Client: An arginine on a helix of the putative dimethylsulfoniopropionate lyase DddL meets both chains of my antibody Fv. How should I read changes around that site?

The target is: MHSLSERVEQLRLNDCPDWLYLLHEFDALYRQGSDGGSRPIRTHRKRVRDSLALIVEANPAVNDRPPEVKPVTAHLGRALDLGERGAVQGMSRALARVAGRLTWEYGYEKVPKALARKYAYCEILGPRGPICAERLILGFVLFAPSTTYPQHSHKDIEESYISVAGAWSENDAAVHAPGSLILNRPGLEHRITTGDLSPCLLAYAWTGSEERLNQPGMKLSSPRKARIEKGI

The starting antibody is: VH: EVQLVQSGAEVKKPGESLKISCKASGYSFTWYMINWVRQMPGKGLEWMGRIWPGDSDTNYAGKFKDQVTISADKSISTAYLQWSSLKASDTAMYYCAKLWDFWSHFDSWGQGTLVTVSS VL: DIQMTQSPSSLSASVGDRVTITCRASQDIWYYLNWYQQKPGKAPKLLIYDADWLETGVPSRFSGSGSGTDFTFTISSLQPEDIATYYCQQYDNVPWTFGQGTKVEIK

Predicted starting complex, target first:
Amino acid sequence: MHSLSERVEQLRLNDCPDWLYLLHEFDALYRQGSDGGSRPIRTHRKRVRDSLALIVEANPAVNDRPPEVKPVTAHLGRALDLGERGAVQGMSRALARVAGRLTWEYGYEKVPKALARKYAYCEILGPRGPICAERLILGFVLFAPSTTYPQHSHKDIEESYISVAGAWSENDAAVHAPGSLILNRPGLEHRITTGDLSPCLLAYAWTGSEERLNQPGMKLSSPRKARIEKGI
Amino acid sequence: EVQLVQSGAEVKKPGESLKISCKASGYSFTWYMINWVRQMPGKGLEWMGRIWPGDSDTNYAGKFKDQVTISADKSISTAYLQWSSLKASDTAMYYCAKLWDFWSHFDSWGQGTLVTVSS
Amino acid sequence: DIQMTQSPSSLSASVGDRVTITCRASQDIWYYLNWYQQKPGKAPKLLIYDADWLETGVPSRFSGSGSGTDFTFTISSLQPEDIATYYCQQYDNVPWTFGQGTKVEIK
């Protein structure tokens, strides 16, 4: 019986109540308005929720990542305070409980120095963890005030953003309030612009083929950046 | 309105070449994949392959790889299925179909092109 | 390649009968499965996508269920216009593959 005490137990989602709570808030966020909006938006919401349900039921591995901060993360506290006073306060509370454990990154892509001070993202669930999954990626993107994030699209993924806090616009269109969902389908080019007074926190979801979601080097990128990555 | 209009029926002899077309309208041609599906007489549906018209990226089912060529001309919103040398076993109905998005389901189909190969 | 096996290959039923068609995938495809109807001499028509979502304009007597490897297509009350061949199709991995089809006829 002595050999049993030496096994290294894999941490699983059901052992991690704060992560599980955050995923329940993701499900709630994508449940809102599920019977409204356009056909593409309703389909995307259902796909995210169905995928998340299958992942949660499987009790996936949780592999903690070293916490990392970026210059923009100085705005995280303000963004969470704004989100708590808004329509999606449950998400802000859930994220606050794990905020010290987040790994903020730019991904594998080079990013201009000016932009590096104004944004970062963190993966919550996906191939890189901490909650392991191969057919769905969930996370957050944090923007400083007065940020223009370059256009990006990806032919093999479908991407959505839902405002948690702050005001932003897409392709110079109408300003989006917290709780709104914007869908980035392949073949559309997008530019994100944030307001001048507050940081902006977006939840995101990526759906697509497992092959694309699991491939090294897949990141948010511009069309020109995507051509460079084809060489890899 | 999304439409996929295919070229007319073809009667050919073994060894002849053939290129059939699928002209798309009512949507942004370069950002949705066009697929080709074969149906042999009295048989089921077989996916042959697909093309992303924006960059001409193609994928083929293994049995059709090197048997046909899929191409597109984005200036006229047209996809093509092409044989360099037809066989009698190529006798079938050929459909083009558009994916509703980048990967999931065929929401629009062409009317079909009947290809008959006989001596 | 993911093989899709439909059962039965054909069936004959009366107007008003409940009709059930099954589709089995050779590997776990989650919910990445569609159902098509093909009437004689016509192109296929999408009825259901993502295992259980009814396409716009499709009558509610059609339904789908399942996930993983086992999927079911149901016509709750067969109508004369439902004479067709029905195909399942997976989109989890290339090559995309269809089941062999199920021919439905009226007695």

Consultant: That is target R47, numbering each chain sequentially rather than by an antibody scheme. Every structure and outcome here is predicted, and none is measured.

Client: The first mutant pairs heavy-chain W52→E with light-chain Y31→E. The tryptophan rests against target K155 and P186. The tyrosine lies along target R47, D50 and L54, hydrogen-bonding to S51 and the R47 backbone.

Consultant: It ranks far lower, with no reliable pose, so the start remains the incumbent. Trading aromatic surface for charge may be responsible, but neither change is isolated.

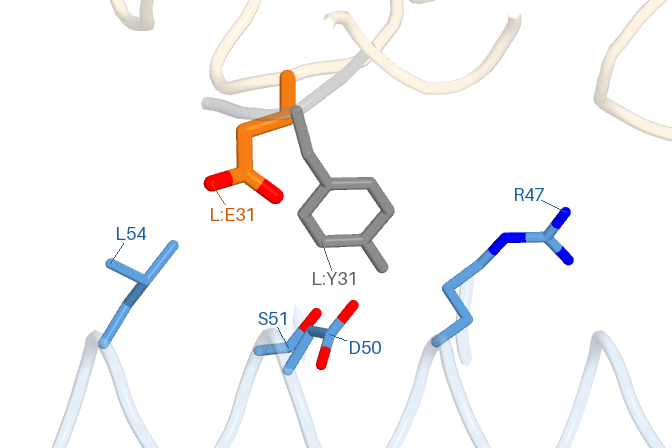
Light-chain Y31→E beside target R47, D50, S51 and L54, with the old side chain gray, the new orange and the target blue. These views use one predicted model apiece and draw its polar contacts as dashes; the discussion ignores those that don't recur across predictions.

Client: What about heavy-chain F102→H? That CDR-H3 ring contacts target D156, I157, E158, P186 and G208.

Consultant: It ranks about level and is not kept. Histidine hydrogen-bonds to the backbone of target D156 through E158, while light-chain E55 loses its salt bridge to target R39. Gains and losses may cancel.

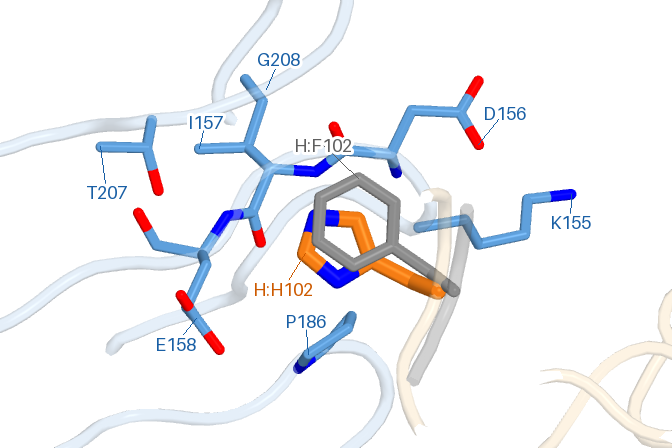
Heavy-chain F102→H among target D156, I157, E158 and P186.

Client: And heavy-chain W52→Y with light-chain W53→N? The former touches target K155 and P186, the latter target K46.

Consultant: The pair is expected to help and becomes the incumbent. Tyrosine only grazes its target neighbors, while asparagine still rests on target K46. These contacts do not explain the gain.

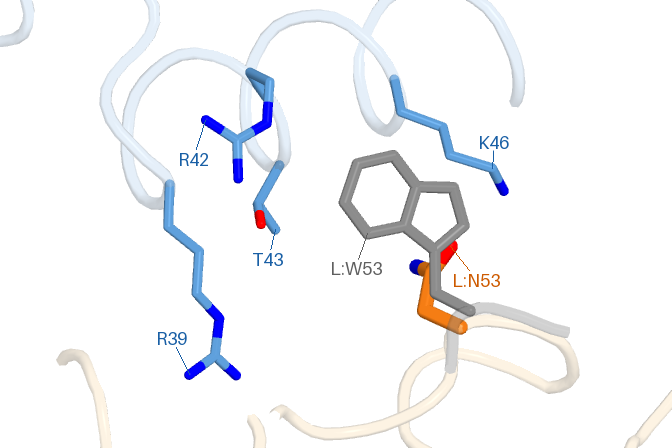
Light-chain W53→N near target R39, T43 and K46.

Client: Next is heavy-chain M33→F with light-chain W30→D. The methionine just brushes target D156, and the tryptophan covers target S51, L54, I55 and R135.

Consultant: That ranks far below the incumbent and yields no dependable complex. Aspartate probably suits the partly hydrophobic patch poorly, though the phenylalanine may contribute.

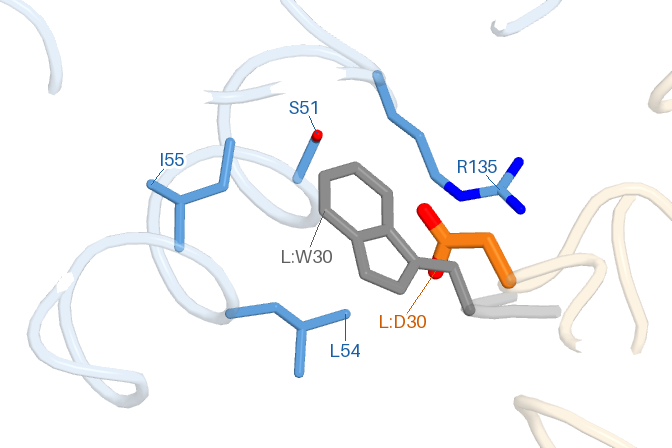
Light-chain W30→D against target S51, L54, I55 and R135.

Client: Suppose those same positions take heavy-chain M33→Y and light-chain W30→I?

Consultant: This too is expected to hurt greatly, and the pose is uncertain. Isoleucine is hydrophobic but may lack the breadth of a ring. Its effect cannot be separated from the tyrosine's.

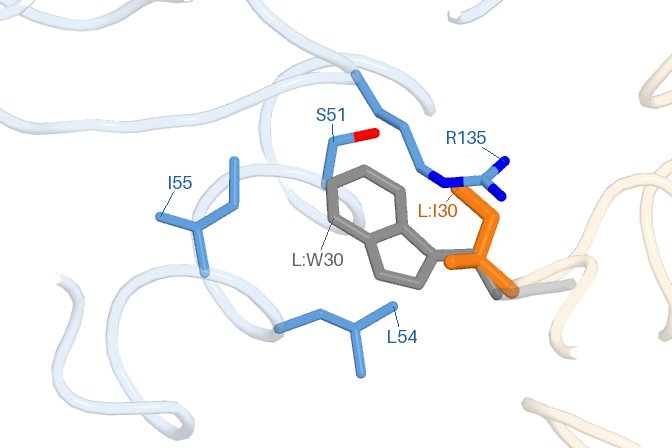
Light-chain W30→I beside target S51, L54, I55 and R135.

Client: How does light-chain Y32→D fare alone? The tyrosine leans on target R135.

Consultant: Far lower, without a trustworthy placement. An acid near arginine sounds attractive, but this position probably needs the ring's packing or its support of the loop.

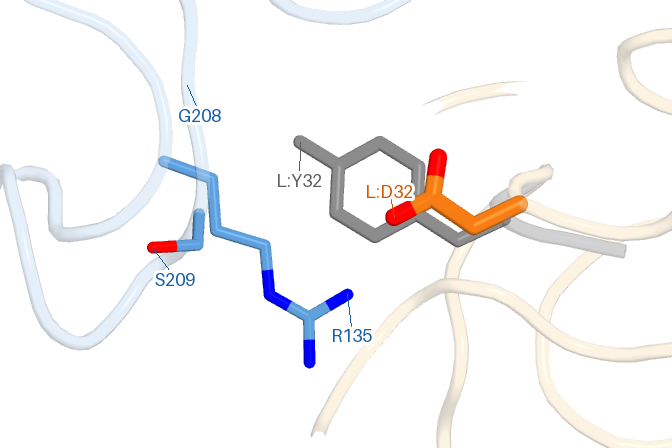
Light-chain Y32→D near target R135, G208 and S209.

Client: Consider heavy-chain M33→W with light-chain V94→R. The methionine hardly reaches target D156, and the valine has no lasting target contact.

Consultant: This mutant ranks higher, and both changes carry forward. Tryptophan lies against target K155 and hydrogen-bonds to its backbone, while arginine forms a salt bridge with target E211. Heavy-chain R50 also gains one with target D156. Either change could supply the benefit.

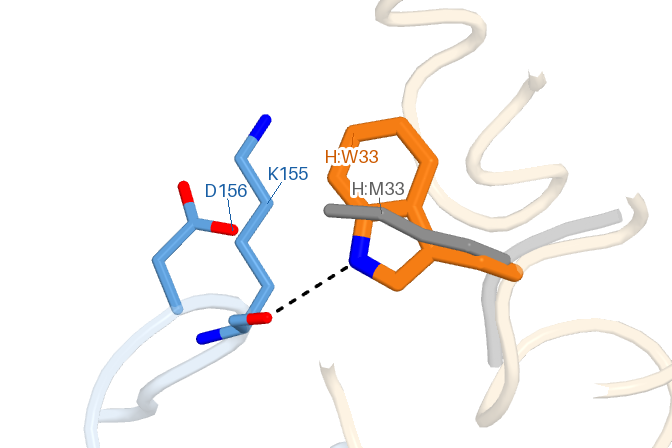
Heavy-chain M33→W beside target K155 and D156.

Client: What of heavy-chain Y52→K, where the tyrosine now rests on target K155?

Consultant: It is expected to hurt. Lysine pairs with target D156, but heavy-chain R50 loses that partner and heavy-chain W33 loses its packing against target K155. The new bridge seems merely to displace useful contacts.

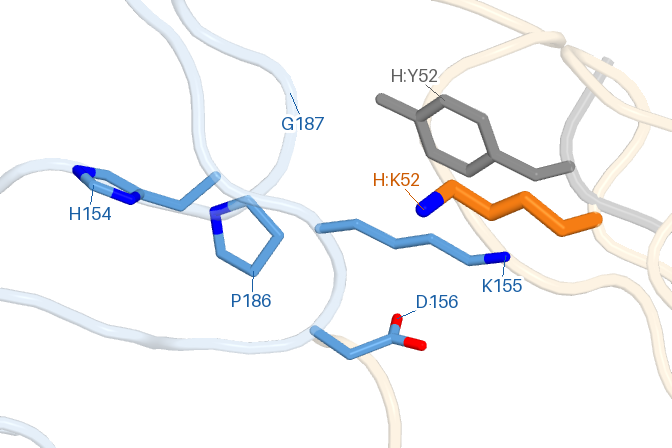
Heavy-chain Y52→K near target K155, D156 and P186.

Client: Take light-chain W30→E plus light-chain R94→V. The tryptophan covers the patch around target L54, and the arginine pairs with target E211.

Consultant: The ranking falls steeply, and no convincing pose emerges. Removing both a broad ring and a salt bridge is the likely cause, in unknown shares.

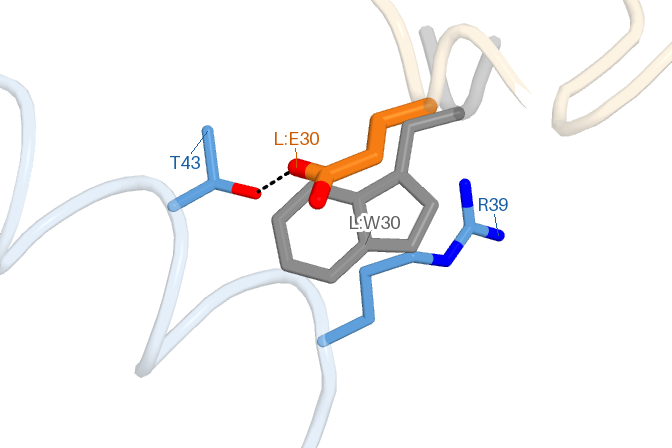
Light-chain W30→E with target R39 and T43, the earlier binder overlaid on the mutant's pose.

Client: And light-chain R94→V with light-chain D50→N, whose aspartate pairs with target R47?

Consultant: Again far lower, with the docking unresolved. Asparagine keeps roughly the shape but not the charge, so the mutant presumably forfeits its bridges to both target R47 and E211.

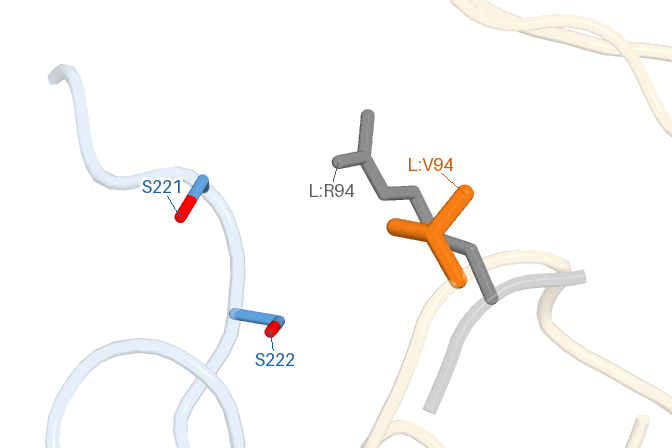
Light-chain R94→V with target S221 and S222, the earlier binder overlaid on the mutant's pose.

Client: What if light-chain R94→V accompanies heavy-chain R50→F? That heavy-chain arginine bridges to target D156.

Consultant: They are expected to hurt badly, leaving no credible pose. Neither replacement can pair with a target acid, which may explain it, though valine's own share is unknown.

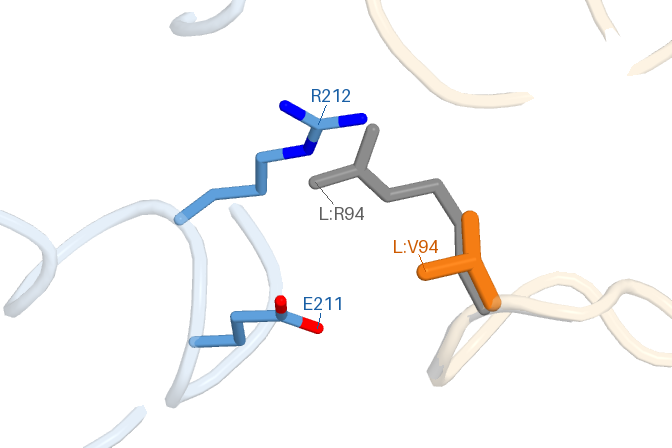
Light-chain R94→V near target E211 and R212.

Client: Now heavy-chain W31→S with heavy-chain F102→A. The tryptophan touches target G187 and L188, and the phenylalanine touches target K155 through E158, plus P186.

Consultant: Together they rank higher, making a new incumbent. Serine meets target P186 and hydrogen-bonds to the backbone of target G187. Alanine still touches target D156 and I157, and heavy-chain W103 now reaches that aspartate too. Smaller side chains may let the loops settle, but neither earns the credit alone.

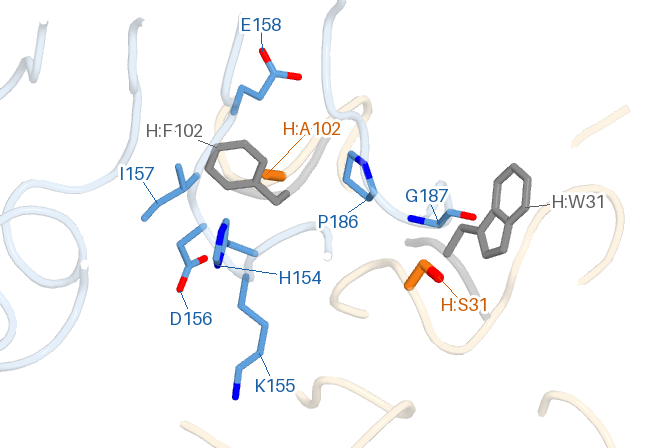
Heavy-chain F102→A and W31→S among target D156, I157, P186 and G187.

Client: How about light-chain D50→W, replacing the aspartate paired with target R47?

Consultant: It ranks far lower. Tryptophan lies against target T43 and R47, but the salt bridge is gone. Packing apparently cannot replace the charge, consistent with the asparagine mutant.

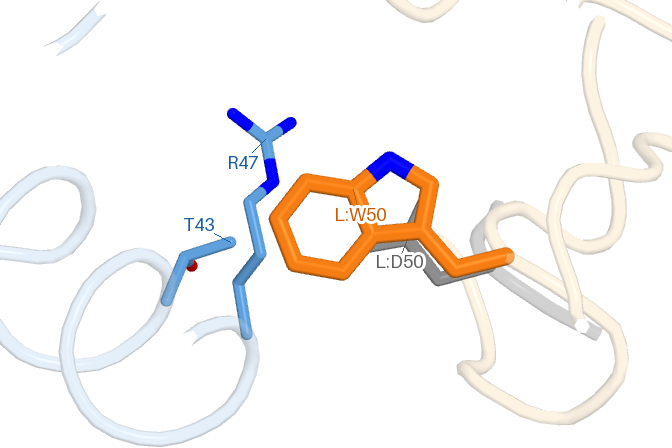
Light-chain D50→W beside target T43 and R47.

Client: And light-chain I29→W with light-chain W30→F? The isoleucine skims target R135, while the tryptophan covers target S51, L54, I55 and R135.

Consultant: The ranking is essentially unchanged, so the incumbent stays. The new tryptophan also only skims target R135, and phenylalanine covers the same patch as its predecessor, suggesting that another aromatic ring can serve there.

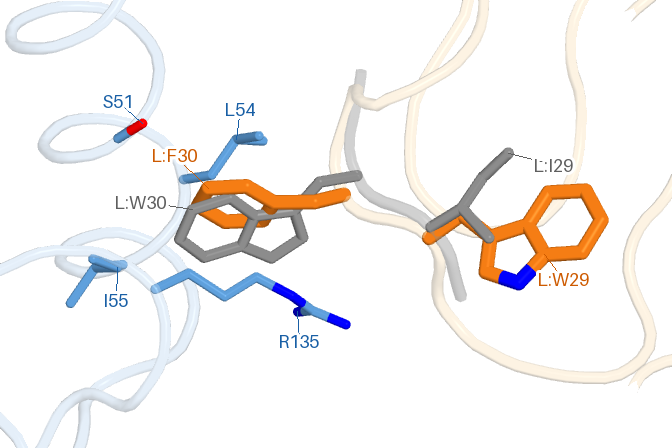
Light-chain W30→F and I29→W near target S51, L54, I55 and R135.

Client: Which design ranks highest overall?

Consultant: The one carrying heavy-chain W31→S, M33→W, W52→Y and F102→A with light-chain W53→N and V94→R. It ranks far above the start, with a confidently predicted interface.

Its sequence is: VH: EVQLVQSGAEVKKPGESLKISCKASGYSFTSYWINWVRQMPGKGLEWMGRIYPGDSDTNYAGKFKDQVTISADKSISTAYLQWSSLKASDTAMYYCAKLWDAWSHFDSWGQGTLVTVSS VL: DIQMTQSPSSLSASVGDRVTITCRASQDIWYYLNWYQQKPGKAPKLLIYDADNLETGVPSRFSGSGSGTDFTFTISSLQPEDIATYYCQQYDNRPWTFGQGTKVEIK

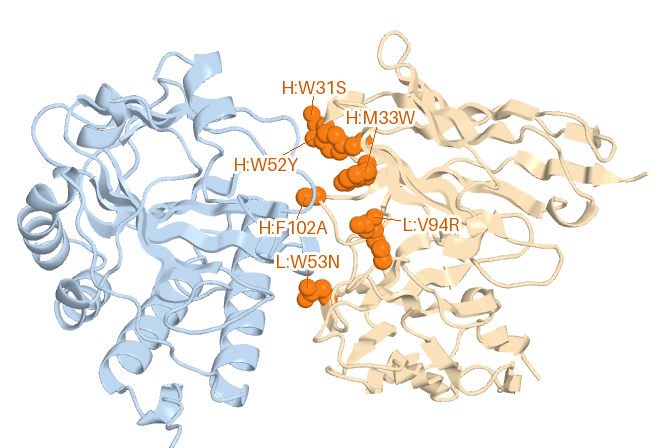
The final complex, with the target pale blue, the binder pale orange and side chains differing from the start as orange spheres.

Client: So what does this target want from a binder?

Consultant: The predictions favor matched charges, most clearly an acid at light-chain 50 facing target R47. They also favor arginines at heavy-chain 50 and light-chain 94, facing target D156 and E211, though that evidence comes from paired changes.

Aromatic rings are favored at light-chain 30, 31 and 32, around target L54 and R135, with only position 32 changed alone. Heavy-chain W33 and Y52 suit target K155, and small residues at heavy-chain 31 and 102 do well together. Heavy-chain W100, D101 and W103 also carry modelled contacts, but no mutant probes them.

The predictions argue against acids in place of those light-chain rings, against swapping the salt-bridging residues for hydrophobic ones, and against a lysine at heavy-chain 52 competing for an acid that already has a partner.